# Design review: a nanobody against a HicB family antitoxin

The target is a type II toxin-antitoxin system HicB family antitoxin from the Terrabacteria group.

Target sequence: MKTKTREAKTLKDYLKFQYPITLYPEIEGGYTVEIKELPGCITQGETLEEALEMIEDAKTAWITVNLELGNPIPLPSTERKYSGRFVVRLPSTLHQQLAEEAERNGVSLNQMVSTLLAERHGKNSRL

Starting nanobody: QVQLVESGGGLVRTGGSLRLSCAASGSTSLIQAMKWYRQAPGLQREWIATITRSGSVYYASSVEGRFTGSRENEETVYLYLNNLEPEDTAVYYCEVRLFLTLESYWGQGTQVTVSS

Here is the predicted structure of the unmutated complex.
Amino acid sequence: MKTKTREAKTLKDYLKFQYPITLYPEIEGGYTVEIKELPGCITQGETLEEALEMIEDAKTAWITVNLELGNPIPLPSTERKYSGRFVVRLPSTLHQQLAEEAERNGVSLNQMVSTLLAERHGKNSRL
Amino acid sequence: QVQLVESGGGLVRTGGSLRLSCAASGSTSLIQAMKWYRQAPGLQREWIATITRSGSVYYASSVEGRFTGSRENEETVYLYLNNLEPEDTAVYYCEVRLFLTLESYWGQGTQVTVSS
């Protein structure tokens, strides 16, 4: 019966994805390493080579546990594609206000909107 | 909880050999790696070797070529100490670290004494 469920991704499927890793050299020696896109997937090694093997082991363990618990597993950012184009629906009065402001500032409406979104996103994303 | 028991220490003459073992028990399913350290009197604890889950072994430069680590199974590792010198006299400790929680567990240690 194929009518009910698409086949779920397995551990083997997830291990084919390339998740970026982040290495933090420690002042006292050794490395902390994590996969930021898999929250809590973090380990340490005494040498760089050890740390790189340890994070691969940690990735395997992280995915295994989360599959067993039924938790969603994030795909790496390289597997998501975004064109940069989307449609926004606005009240007509706001559309007019933004268009007039863009004209006063000598930019296109698209440029005005892009700038406002980037500014607001920057305020909310304070590191 | 994980408990670790080291064994195999003892008194040996210079040039001799010993096999240390570390056995883990308790909640061992998340053990990432088993590591060996040693601490000589008056000195700081020194990392010796890491034995990964896959059985790869990484060594400190001070012991590479003389010491060999191996994994028997998920809970038991060995450290073979060869060509021992008096400077190798120390208490040898096993440590494990768990995936995800990063908790560390240590054994009580086993004494190695190398006589001239």
């Amino acid at each position: 019966m194929k009518t009910k469920t698409r086949e779920a991704k397995t551990l083997k499927d997830y291990l084919k994805f390339q998740y970026p890793i982040t290495l933090y050299p420690e002042i006292e020696g050794g490395y902390t390493v994590e996969i930021k896109e898999l929250p809590g997937c973090i380990t340490q090694g005494e040498t760089l080579e050890e740390a790189l093997e340890m994070i691969e082991d940690a990735k395997t363990a992280w995915i295994t546990v989360n599959l067993e618990l039924g938790n969603p597993i994030p795909l790496p950012s390289t597997e998501r594609k975004y064109s940069g184009r989307f449609v926004v629906r606005l009240p007509s009065t706001l559309h007019q206000q933004l268009a007039e402001e863009a004209e006063r500032n000598g930019v296109s409406l698209n440029q005005m909107v892009s700038t406002l979104l980037a500014e607001r996103h920057g305020k909310n994303s304070r590191l | 909880q994980v408990q670790l028991v080291e064994s195999g220490g003892g008194l040996v003459r210079t040039g001799g050999s010993l096999r240390l073992s570390c056995a883990a028990s308790g909640s061992t399913s998340l053990i990432q790696a088993m590591k060996w350290y040693r601490q000589a009197p008056g000195l700081q604890r020194e990392w010796i070797a890491t034995i990964t889950r896959s059985g790869s072994v990484y060594y400190a430069s001070s012991v590479e070529g003389r010491f060999t680590g191996s994994r028997e199974n998920e809970e038991t590792v060995y450290l073979y100490l060869n060509n021992l010198e008096p400077e190798d006299t120390a208490v040898y400790y096993c440590e494990v670290r768990l995936f995800l929680t990063l908790e560390s567990y240590w054994g009580q240690g086993t004494q190695v004494t190398v006589s001239s």

All structures and binding outcomes described here are computed predictions, not measurements.

## 1. Q32L and T52A

In the starting nanobody, numbered sequentially along the chain, Q32 in CDR1 hydrogen-bonds to target T43 and rests against M54. Binder T52 in CDR2 hydrogen-bonds to and lies against target E53. Both mutations remove polar groups.

Of the two, the parent and the variant, the better predicted binder is the parent, by far. The variant has no reliable pose. Lost hydrogen bonds may be responsible, but the mutations cannot be judged separately.

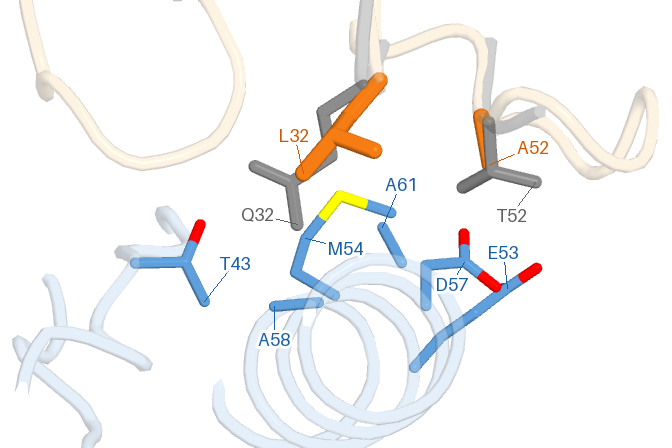
Q32L and T52A, with old side chains in gray, new ones in orange, and target T43, E53, M54, D57, A58 and A61 in blue. Here and below, any dashes link polar atoms that lie close in one sampled model; the text counts only contacts that most of the models share.

## 2. T52R

Binder T52 now changes alone, trading its hydroxyl beside target E53 for a long, positive side chain.

By the model's reckoning, the variant is a much weaker binder than the parent. It cannot be placed with confidence. Arginine may be too long or too polar here, despite the acid nearby.

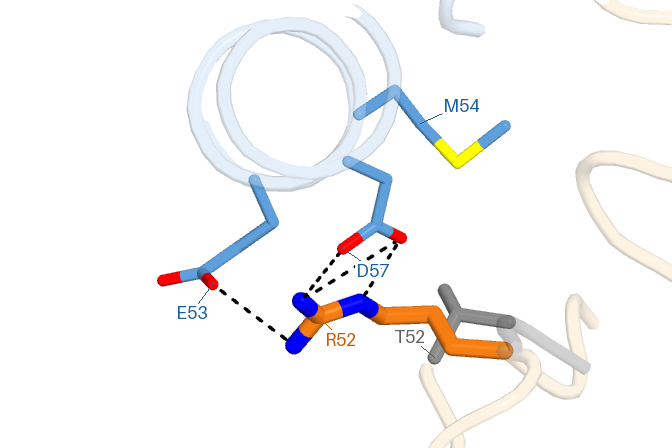
T52R near target E53, M54 and D57.

## 3. Y58D and L100I

Binder Y58 in CDR2 lies across target E49, E50 and E53, hydrogen-bonding to E53. Binder L100 in CDR3 touches target W62 and V65.

The predicted outcome of Y58D with L100I is a large loss of binding. No dependable complex emerges. Aspartate facing glutamates is a likelier cause than the conservative isoleucine, though neither is tested alone.

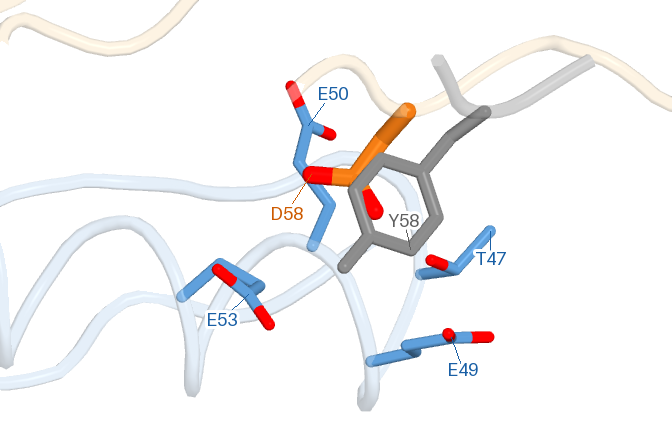
Y58D near target T47, E49, E50 and E53.

## 4. K35N

Binder K35 in CDR1 forms a salt bridge with target E50. Asparagine is shorter and neutral.

Between the parent and K35N, the prediction strongly favors the parent. The variant's placement is uncertain, but the result suggests that this position needs the reach and charge to pair with target E50.

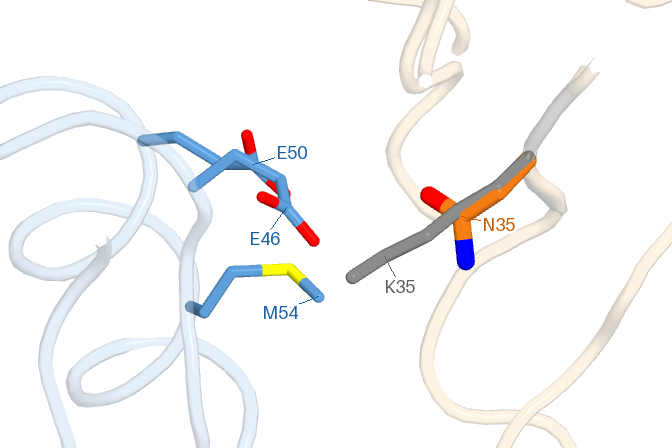
K35N, overlaid on the parent's pose, near target E46, E50 and M54.

## 5. A33W

Binder A33 in CDR1 sets its methyl group against target M54. Tryptophan offers much more nonpolar surface.

The model rates A33W a weaker binder than the parent. Its contacts cannot be assigned reliably, but the ring probably needs more room than this site provides.

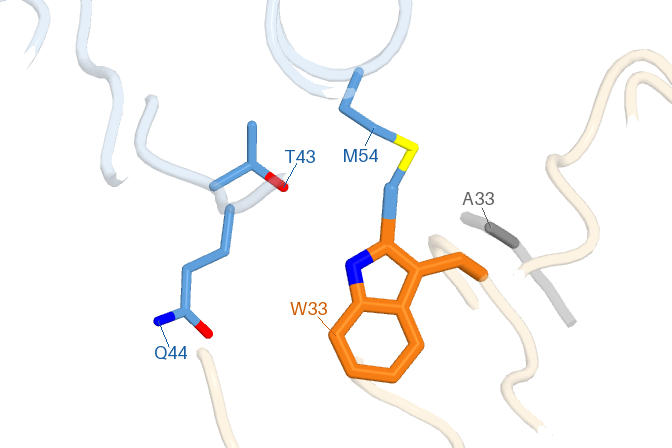
A33W near target T43, Q44 and M54.

## 6. T52L

Leucine replaces binder T52, putting a nonpolar side chain where threonine hydrogen-bonds to target E53.

The computed outcome is a large gain in binding, and T52L is carried forward. L52 lies against target E53 and M54. Elsewhere, binder K35 gains a hydrogen bond to target Q44, and binder L100 leaves target V65 for C41 and A58. A nonpolar residue may suit the spot beside the methionine and let the whole interface settle differently.

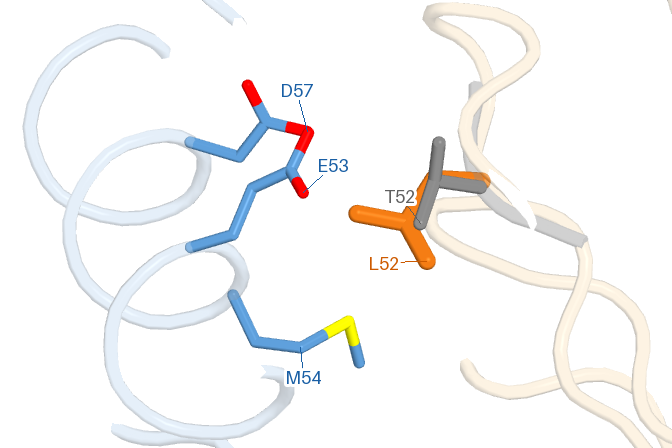
T52L, with the earlier binder overlaid on the variant's pose, near target E53, M54 and D57.

## 7. S54V and L102R

Binder S54 in CDR2 hydrogen-bonds to target E53, while binder L102 in CDR3 covers the target's strand residues T32, I42 and T43.

Of the two designs, the parent is expected to bind far better. The variant finds no convincing pose. Valine cannot keep the serine's hydrogen bond, and arginine brings charge to a fairly nonpolar patch, so either could be responsible.

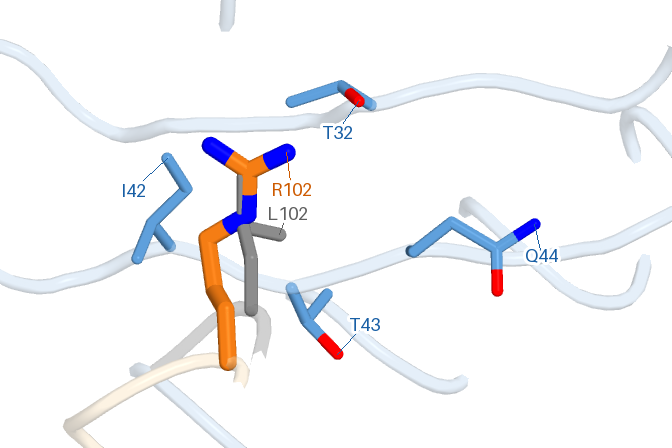
L102R, overlaid on the parent's pose, near target T32, I42, T43 and Q44.

## 8. L52A and L100G

Both mutations trim binder leucines: L52 touches target E53 and M54, and L100 touches target C41, A58 and W62.

By the model's reckoning, the variant binds about as well as the parent, which is retained. A52 only grazes target E53 and M54, and G100 hardly reaches target G40 and I42. Binder R97 gains packing against target Q44, while binder S56 loses its hydrogen bond to target E53 and binder L102 loses contact with target T32.

The contacts do not explain why losing this packing costs so little. The benefit of T52L may owe more to removing threonine than to adding bulk. Alanine's acceptability here also points suspicion at Q32L in the first variant, although the backgrounds differ.

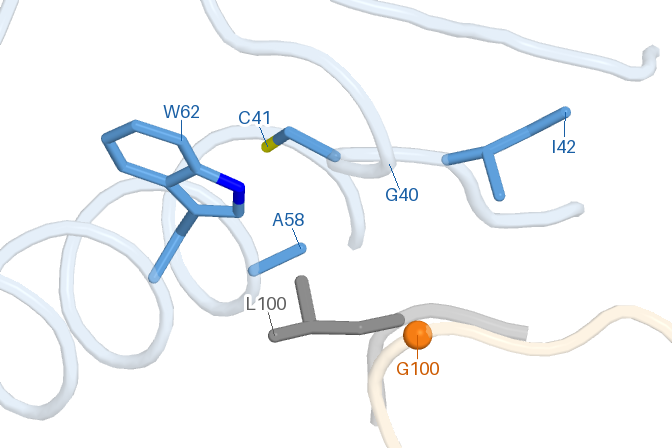
L100G near target G40, C41, I42, A58 and W62.

## 9. Q32R and T50H

Binder Q32 hydrogen-bonds to target T43 and the backbone of M54, and also rests against M54. Binder T50 in CDR2 touches and hydrogen-bonds to target E50.

The modelled outcome is a large loss of binding. No trustworthy pose results. Either larger side chain could disrupt closely spaced hydrogen bonds.

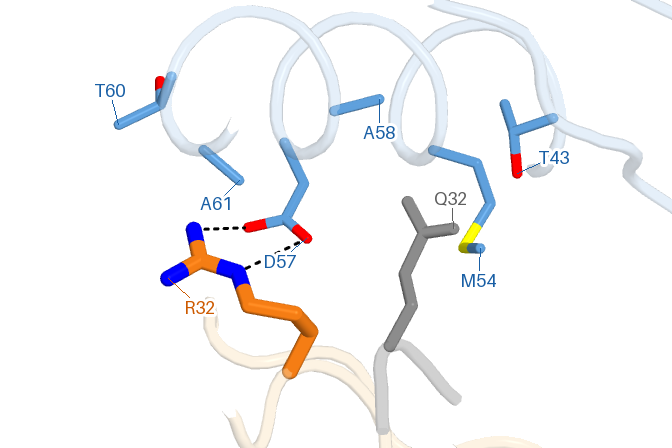
Q32R near target T43, M54, D57, A58, T60 and A61.

## 10. K35R and L100F

Binder K35 hydrogen-bonds to target Q44 and forms salt bridges with E46 and E50. Binder L100 sits against target C41, A58 and W62.

Of the parent and the variant, the better predicted binder is the variant, and both mutations are kept. R35 retains the salt bridge to target E50, hydrogen-bonds to Q44's side chain and backbone, and now simply leans on E46. F100 meets target A61 and W62. Binder framework residue Y37 gains packing against target E46, as binder R97 does against target Q44. Arginine's broader hydrogen bonding and an aromatic ring beside tryptophan are both plausible contributors, but neither is isolated.

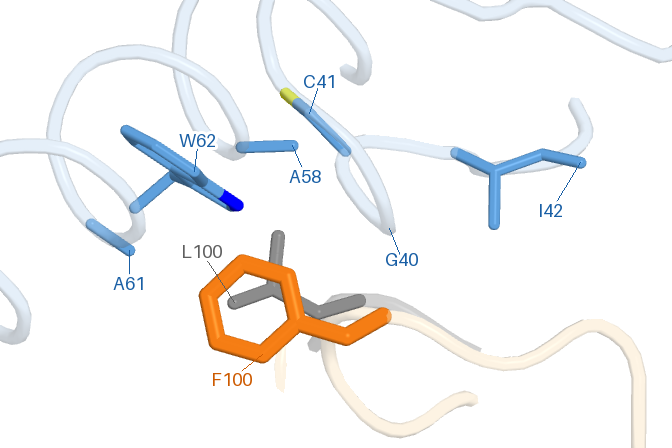
L100F near target G40, C41, I42, A58, A61 and W62.

## 11. R97D

Binder R97 in CDR3 hydrogen-bonds to target Q44 and lies along Q44 and M54. Aspartate shortens the side chain and reverses its charge.

The model makes R97D a far weaker binder than the parent. Its pose is unresolved. Aspartate probably cannot span the same gap, and it adds negative charge against an acidic target surface.

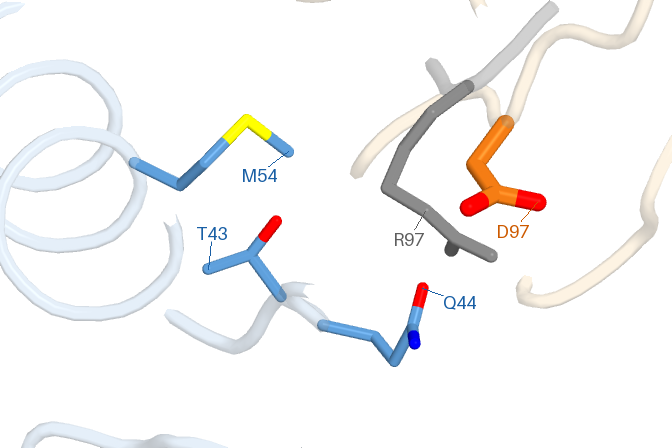
R97D, overlaid on the parent's pose, near target T43, Q44 and M54.

## 12. T50R

Binder T50 sits against target E50 and hydrogen-bonds to it. Arginine brings greater length and a complementary charge.

The expected outcome of T50R is a large loss of binding. No salt bridge can be confirmed, since the complex is uncertain. Together with the variant containing T50H, this suggests that space here is limited.

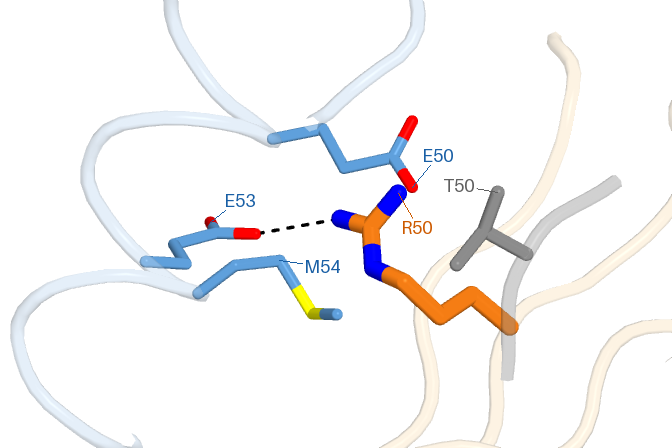
T50R near target E50, E53 and M54.

## 13. Q32T and S56K

Binder Q32 links target T43 to the M54 backbone through hydrogen bonds. Binder S56 in CDR2 hydrogen-bonds to target E53.

Between parent and variant, the parent is by far the better computed binder. The variant lacks a credible pose. Threonine may be too short to make glutamine's link, or lysine too long to replace serine. Every variant altering Q32 fares badly, but each carries another mutation.

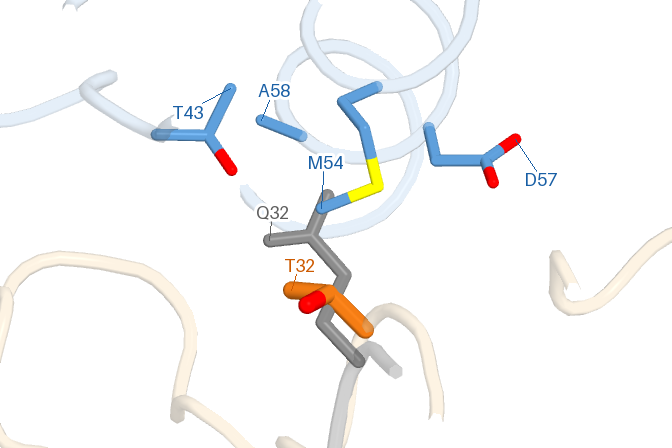
Q32T near target T43, M54, D57 and A58.

## 14. Y58H and F99Y

Binder Y58 covers target E49, E50 and E53, with a hydrogen bond to E53. Binder F99 in CDR3 lies on the target helix at D57, A58 and A61.

By the model's reckoning, the variant is a stronger binder, and it becomes the parent. H58 keeps the hydrogen bond to target E53 and the packing against E49 and E50. Y99 preserves the ring's contacts and adds a hydrogen bond to target D57. Binder Q32 also gains one to target D57, while binder S54 loses its bond to target E53. The bonds around D57 may explain the gain, though H58 could contribute.

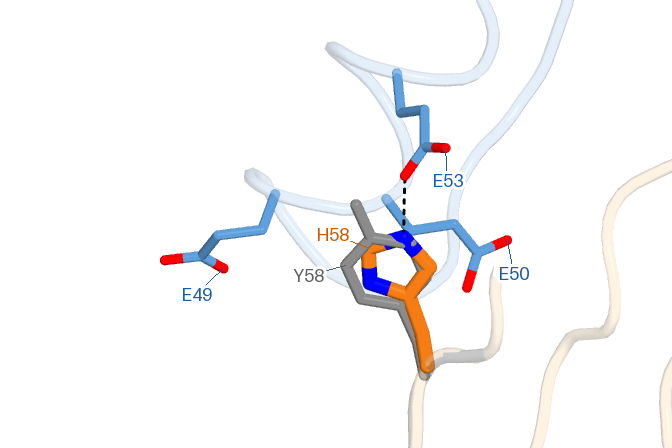
Y58H near target E49, E50 and E53.

## 15. Y99N

Binder Y99 hydrogen-bonds to target D57 and rests on D57, A58 and A61. Asparagine remains polar but has no ring.

The predicted outcome of Y99N is a loss of binding, so the parent stays. N99 only brushes those target residues. Binder F100 gains contact with target V65, but binder R35 loses its packing against target E46, and binder R97 loses its hold on target Q44. The ring probably helps seat CDR3 on the helix.

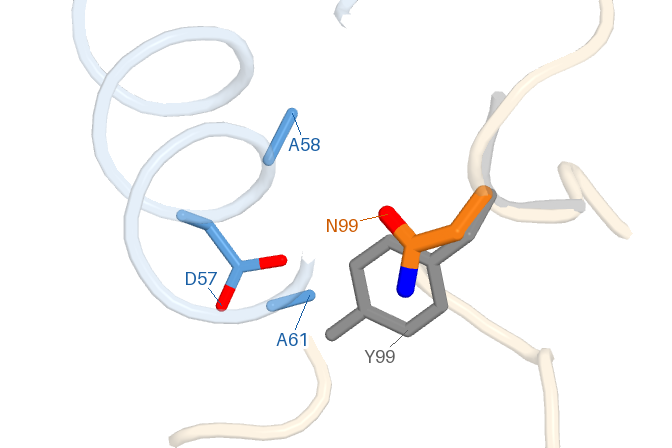
Y99N near target D57, A58 and A61.

## The resulting design and what the target wants

The best design is variant 14, which carries K35R, T52L, Y58H, F99Y and L100F. It has a confidently modelled interface and is predicted to bind far better than the starting nanobody.

Final sequence: QVQLVESGGGLVRTGGSLRLSCAASGSTSLIQAMRWYRQAPGLQREWIATILRSGSVHYASSVEGRFTGSRENEETVYLYLNNLEPEDTAVYYCEVRLYFTLESYWGQGTQVTVSS

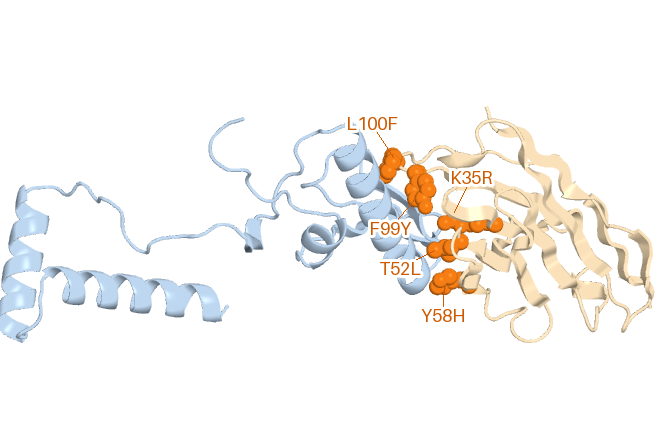
The final complex, with the target in pale blue, the binder in pale orange and side chains that differ from the start as orange spheres.

The predictions favor long, positive side chains at binder positions 35 and 97, both reaching target Q44, with 35 also pairing with target E50. Along the target's acidic helix, they favor keeping the binder's compact hydrogen-bonding residues T50 and S56, with histidine or tyrosine at 58. Around target M54, the preferred binder has a small residue at 33, a nonpolar one at 52 (leucine is best supported) and probably glutamine at 32.

In CDR3, the predictions favor an aromatic ring at 99, where tyrosine can also bond to target D57, and keeping L102 against the target's strands. Binder position 100 appears more tolerant, with phenylalanine beside target W62 in the best design.

The predictions argue against acidic residues at binder 97 and probably 58, against shortening 35 or 99, and against bulk at 33. Arginine at 50 or 52 is also disfavored: even on this acidic surface, positive charge seems useful only where the side chain fits.